# Swaps in an antibody Fv against NrdH

The target is the glutaredoxin-like protein NrdH from Microbacterium.

Target sequence: MSLPSHLTAPPSGDITVWTKPSCVQCTAVKRRLTEAGVPFTERDLTAEEHESDLEYFRKLGYRSAPITAHGAVAVPGFVPAEIDRIIAAWRAEKDAEVGA

Starting Fv, with each chain numbered sequentially: VH: EVQLQQSGPELVQPGASVKISCKTSGYTFTDFEMHWVKQSHGKSLEWIGGINPKKGIASYKQSFKDKATLTVDKSSSTAYMELNSLTSEDSAVYYCATMDGEYWGQGTLVTVSA VL: DILLTQSPAILSVSPGERVSFSCRASQSVGNKLHWFQQRINGSPRLLIEYARLFASGIPSRFSGSGSGTDFTLTINSVESEDIADYYCQQSKEKPYTFGSGTKLEIK

Predicted complex (target, then binder):
């Protein structure tokens, strides 16, 4: 599961969580990231300014919220193992930046 | 897995009251409003009201303000709806649902017999 | 109260046909219009929310469109499992309201 680089994902490899209002699974994703100390940007997939992002995700087969994106990787829904893989990848990137 | 499990069917006499339970699991109960919906046989769905489980504050459709009372028990993650002064017009299936409509209980049939 | 008018009351189609369900609101609801499926003896199932966003696990043959007062649910190629009643619901303002429904029959 990968995203083209021209989507509205953060350019630095930051994590974006695409959400909808009153969303149980969205809250679960955000909680897991927060508890792991991992920062993220939240974007509302139902907002008019994000309609092109919704259409783009639909074409890729990501049709429902939440969508958790990190670089070219995207995870639909709340799948703990997949969210944990994103967390590990983010941490590895941050460790490499500090070591540099 | 999110589940909303409602109490079983009720057969009651006119003038009685009934209290329907909706026990939740698989999510943080206090984070989301619980809503209640009536469906009479062969008819559409009708929103009764909703309750904020953190504050215990309910809102109701005007026609249900004197008919329904919504409450919660945070310790058991359970929402309740009490229907009072039952008449044959209250015979219906009643559903609990999360505000976003993603999760619904299985429905509780209430039959008010003459 | 916002009245939602669904038409037609009954759609009767053959498997594989494209069908569209109409929902008209008595005043603008923006994109706060949602679609539910209800099979016989079943609970309502959320299909489409906010006019266009799929609920989790919904087959891609379903889609939603519209904004303001006129909304459409479409099934591109109807399957026998789609036999159900379909309802629209608005969440723009309380009391939340549902349309009267459209019954889908398969020939």

All structures and effects on binding here come from computation, not experiment.

## Around the target's S22 and S64

The first mutant is H:M99A in CDR-H3 (H: and L: mark the binder's heavy and light chains; target residues have no prefix). The methionine only grazes S22. Summary line for predicted binding: no real movement. Alanine grazes S22 too, so the long side chain seems to add little in this setting. The starting design remains the running best.

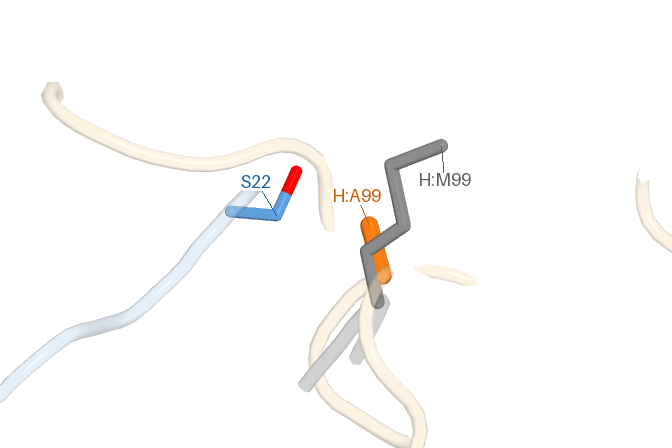
H:M99A beside S22, with the old side chain in gray, the new one in orange and target residues in blue. Only one of the repeated predictions is pictured each time, with dashes for its possible hydrogen bonds; the text counts only contacts that most of the models share.

L:A55Q lengthens a CDR-L2 residue that lightly touches S64. The variant shows essentially unchanged predicted binding and is not kept. Glutamine brushes K20 and S64, but its amide finds no steady hydrogen-bond partner on the target.

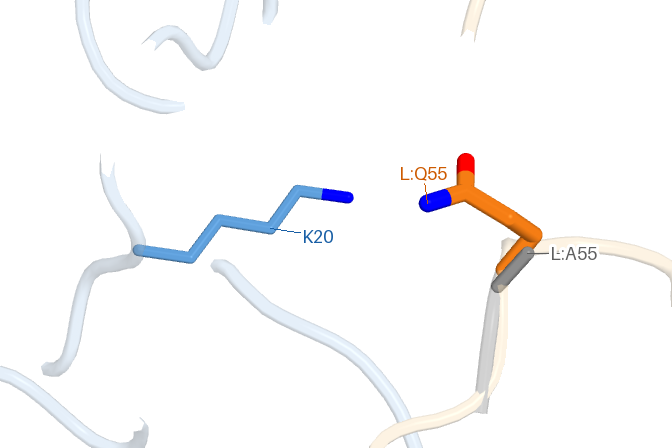
L:A55Q near K20.

H:D100Y replaces a CDR-H3 aspartate resting against S22. Seemingly, the variant's predicted affinity is about that of the running best, which stays. Tyrosine also rests on S22, while H:V2 picks up V24 and H:F32 loses T27. The ring appears to fit without offering any net advantage.

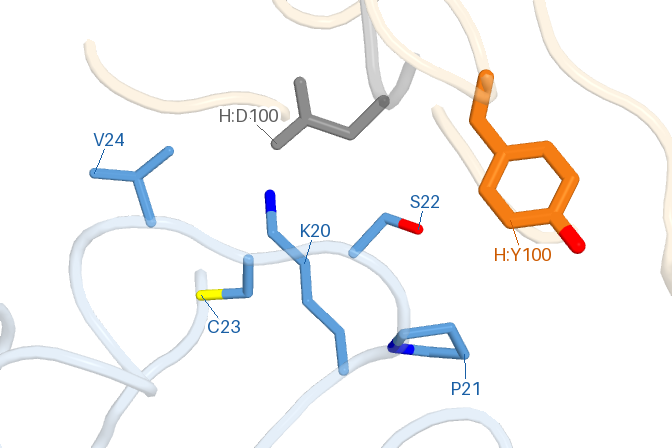
H:D100Y with the target's K20 to V24 stretch.

## Along the target's loops and helices

This mutant pairs H:F32L with L:F54K. H:F32, in CDR-H1, lies against S22, C23, V24 and T27. L:F54, in CDR-L2, leans on R63 and shares a backbone-to-backbone hydrogen bond with it. The short version: likely far worse binding, so both are dropped. No reliable pose emerges. Leucine may cover less surface, and lysine may repel R63, but their effects cannot be separated.

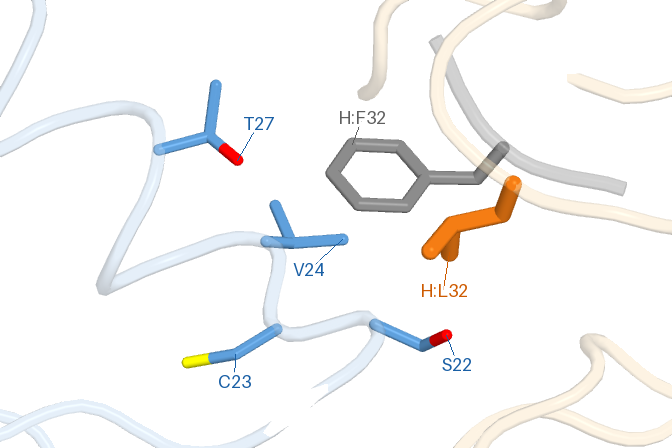
H:F32L with S22, C23, V24 and T27.

L:Y50V shrinks a CDR-L2 tyrosine that sits against the loop residues P21 and T46. Predicted direction for binding: steeply downward, and the swap is discarded. The complex cannot be placed with confidence. Aromatic rings stack well on proline, and a short, branched valine probably cannot span these two loops.

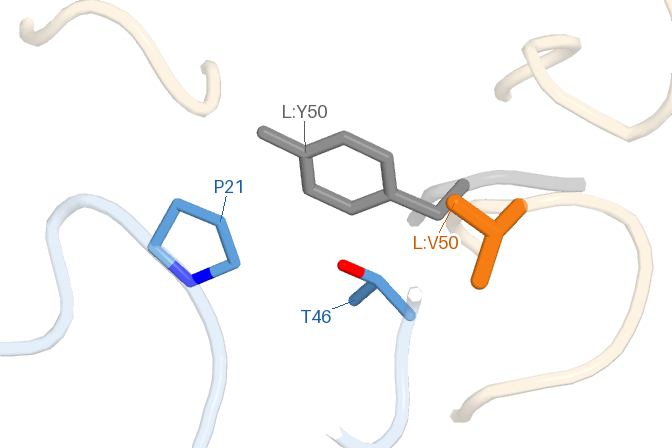
L:Y50V with P21 and T46.

L:L53V shortens the CDR-L2 leucine nestled against K20 and S64. The variant shows poorer predicted binding and is set aside. Valine loses those partners and meets the target's helical L54 instead. It probably lacks the reach to cover the hydrocarbon stem of K20.

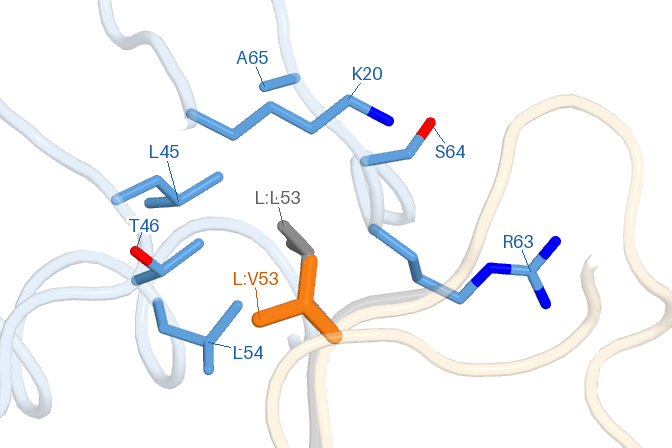
L:L53V among K20, L54, S64 and neighboring target residues.

Next, H:D31W is combined with L:L53M. H:D31, in CDR-H1, forms a salt bridge with helical R31, and L:L53 lies against K20 and S64. The variant's modelled affinity seems far lower than that of the running best, so neither swap stays. There is no dependable pose to inspect. Tryptophan cannot make the salt bridge and methionine may fit differently, so either or both could be responsible.

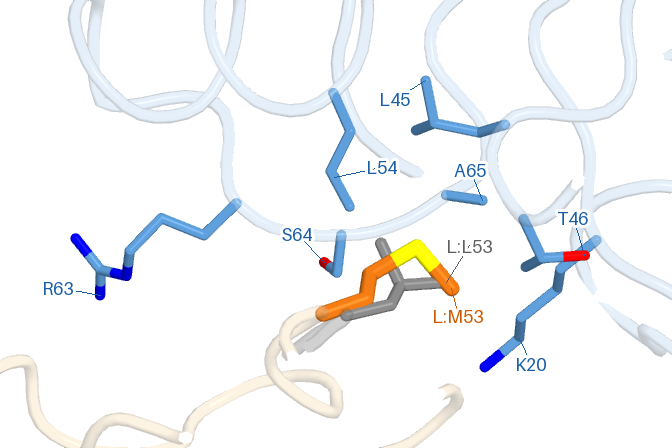
L:L53M among K20, L45, S64 and neighboring target residues.

L:R52G removes the CDR-L2 side chain that forms a salt bridge with helical E51. In short: likely worse binding, and arginine stays. Glycine merely skims L54 and R58, while L:S56 gains a hydrogen bond to Q25. That bond apparently fails to offset the lost charge pair, and glycine may also loosen the loop.

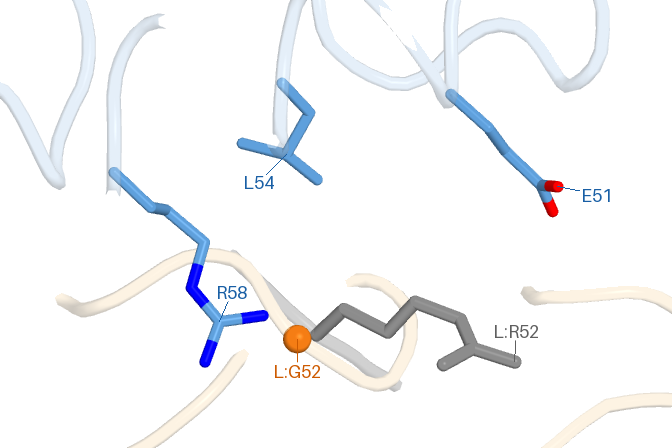
L:R52G facing E51, L54 and R58.

H:E102T and L:E49W together replace glutamates in CDR-H3 and the light-chain framework. Both form salt bridges with K20, and L:E49 also presses against it. Summary line for computed binding: sharply downward, with neither swap retained. No trustworthy pose results. Stripping K20 of its acidic partners is a plausible cause, though the bulk of tryptophan could also matter.

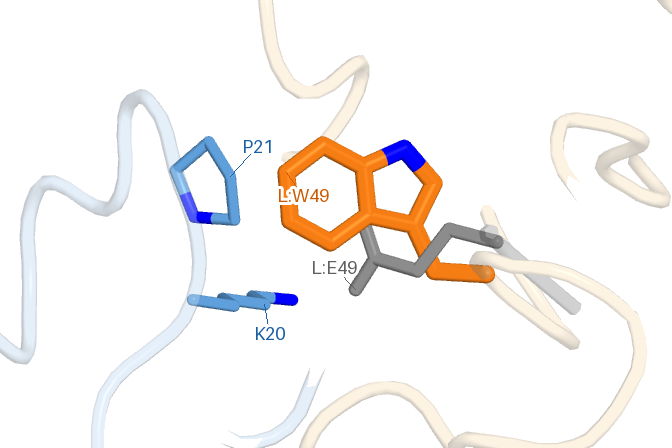
L:E49W next to K20 and P21.

## The R63 and S22 loops

L:F54S puts a small polar residue where phenylalanine leans on R63 and bonds to it through the backbone. The variant shows better predicted binding and becomes the running best. Serine keeps both kinds of contact, while H:F32 loses T27. The contacts do not explain the gain, but they suggest that the ring is dispensable and that a hydroxyl sits comfortably beside the arginine.

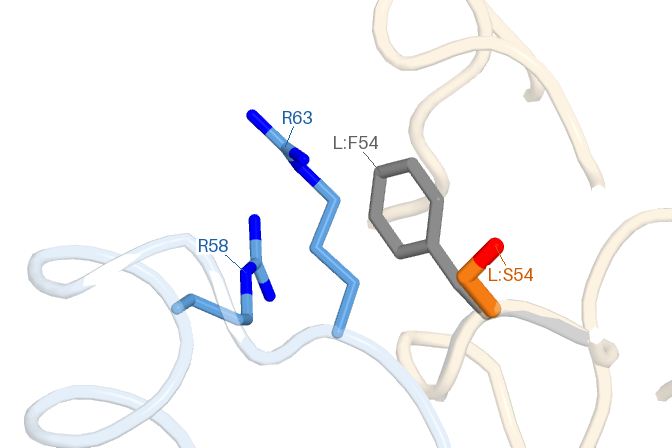
L:F54S near R58 and R63.

H:E33T and H:D100N come as a pair. H:E33, in CDR-H1, has no steady target contact, and H:D100 rests on S22. Seemingly, the variant's predicted affinity is higher than that of the running best, and both swaps are carried forward. H:T33 still has no steady partner, but H:N100 hydrogen-bonds to S22. H:M99 now lies against V24, which H:Y27 and H:Y103 lose. The new bond may help, as may shedding negative charge, but neither swap can take the credit alone.

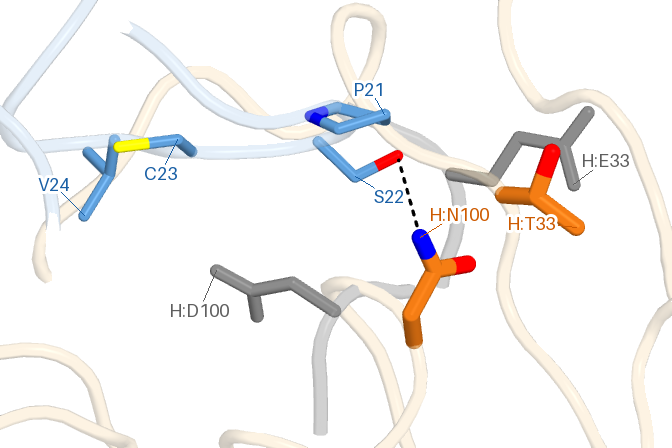
H:D100N and H:E33T, with the target's P21 to V24 stretch.

## Around the CDR loops

L:N31Y replaces a CDR-L1 asparagine that hydrogen-bonds to the backbone of T46. The short version: likely worse binding, so it is not adopted. Tyrosine reaches E48 and hydrogen-bonds to E51. L:R52 gains contact with L54, while L:L53 loses a contact it has acquired with L45. The compact bond to the target backbone seems worth more than these new interactions.

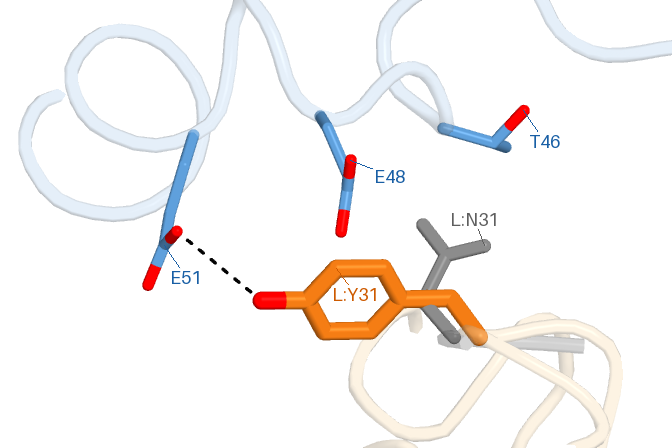
L:N31Y with T46, E48 and E51.

H:F32Y adds a hydroxyl to the ring that now covers S22, C23 and V24. Predicted direction for binding: essentially none, and phenylalanine stays. Tyrosine holds on to S22 alone. Keeping an aromatic ring may be enough, though the contacts do not show why the narrower footprint costs so little.

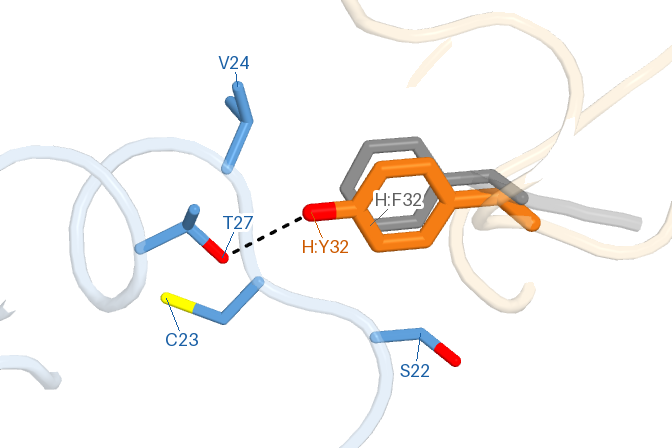
H:F32Y with S22, C23, V24 and T27.

H:K55T changes a CDR-H2 lysine with no steady target contact. The variant shows about the same predicted binding and is left behind. Threonine makes no lasting contact either, as fits a position away from the interface.

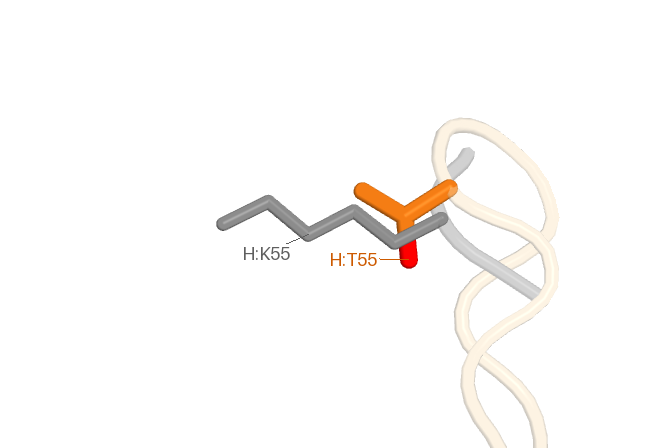
H:K55T, with no target residue close enough to draw.

L:L53R brings a positive charge to the leucine position, which now touches K20, L45 and S64. The variant's computed affinity seems about equal to that of the running best, which is retained. The pose differs, however, and arginine lies against the target's histidine 6. This tie therefore does not show that arginine suits the original site, where K20 could repel it.

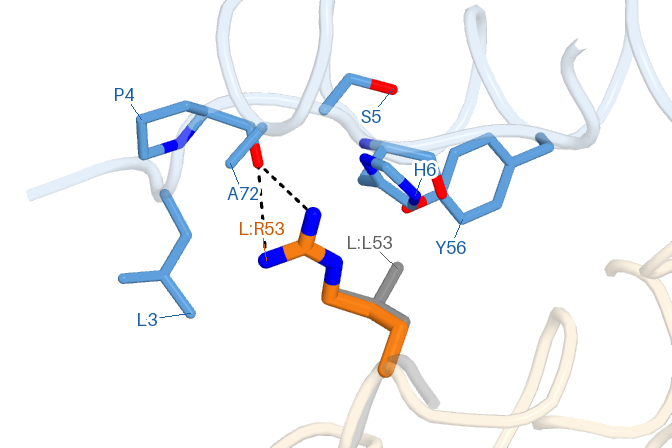
L:L53R near the target's histidine 6 and Y56, with the old binder laid onto the new pose.

## The P21 to V24 stretch

H:M99A returns, this time with the methionine lying against V24. In short: likely better binding, and this becomes the running best. Alanine only brushes S22 and V24, but H:Y27 and H:Y103 regain V24, and H:N100 settles against S22. Methionine probably crowds out the tyrosines in this background. In the starting design they already reach V24, which would explain why the same swap is neutral there.

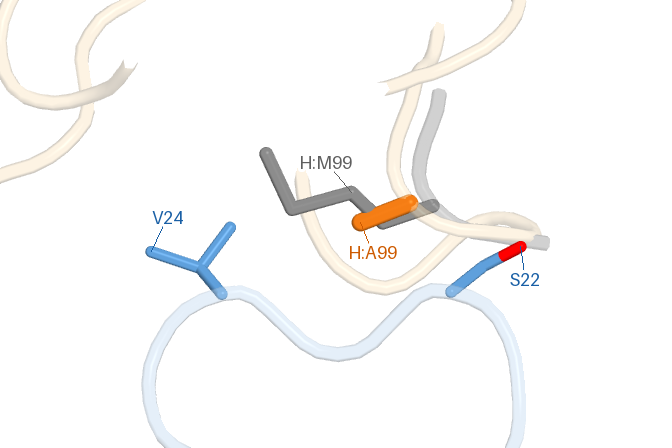
H:M99A beside S22 and V24.

L:Y50D puts an acid in place of the ring that touches P21 and T46. Summary line for predicted binding: downward, so tyrosine stays. Aspartate touches and hydrogen-bonds to T46 but loses P21, while L:R52 gains contact with L54. Together with the valine result, this suggests that a small side chain cannot replace the ring's cover of P21.

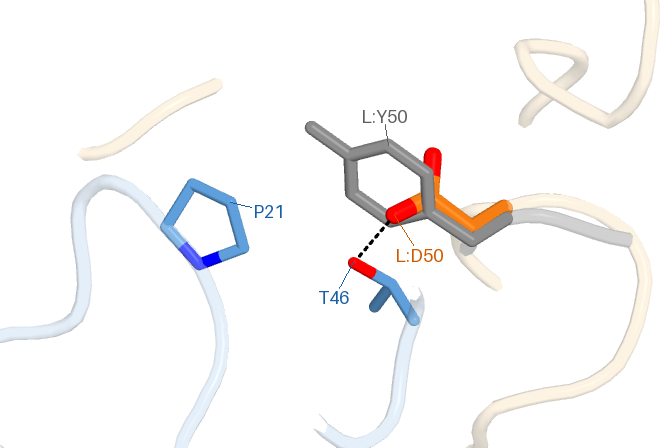
L:Y50D with P21 and T46.

## The resulting complex

The overall best design carries H:E33T, H:M99A, H:D100N and L:F54S. It is predicted to bind far better than the start, with a moderately confident interface.

Final sequence: VH: EVQLQQSGPELVQPGASVKISCKTSGYTFTDFTMHWVKQSHGKSLEWIGGINPKKGIASYKQSFKDKATLTVDKSSSTAYMELNSLTSEDSAVYYCATANGEYWGQGTLVTVSA VL: DILLTQSPAILSVSPGERVSFSCRASQSVGNKLHWFQQRINGSPRLLIEYARLSASGIPSRFSGSGSGTDFTLTINSVESEDIADYYCQQSKEKPYTFGSGTKLEIK

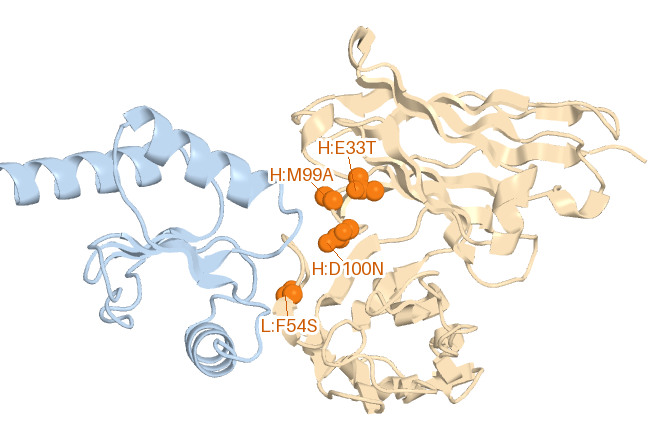
The whole final complex, with the target in pale blue, the binder in pale orange and side chains that differ from the start as orange spheres.

## What NrdH wants from a binder

The predictions favor matching the target's charges: L:R52 opposite E51, the glutamates H:E102 and L:E49 around K20, and H:D31 opposite R31. Support for those acids is less direct, since they are changed only in double mutants.

For packing, they favor an aromatic ring at L:Y50 over P21 and T46, leucine at L:L53 against K20, L45 and S64, and phenylalanine or tyrosine at H:F32. A small residue at H:A99 appears to leave room for H:Y27 and H:Y103 on V24, once the other swaps are present.

Compact polar side chains suit the loops. L:N31 bonds to the T46 backbone, and H:N100, introduced alongside H:T33, bonds to S22. L:S54 keeps its backbone bond to R63 and adds another hydrogen bond there in the final model, where the L:I58 backbone also holds R63 and L:S56 bonds to Q25.

The predictions argue against shrinking L:Y50 or L:L53, removing salt-bridge partners, or trading the L:N31 bond for a bulky ring. The swaps tried at L:A55 and H:K55, on or beyond the edge of the interface, offer no computed gain.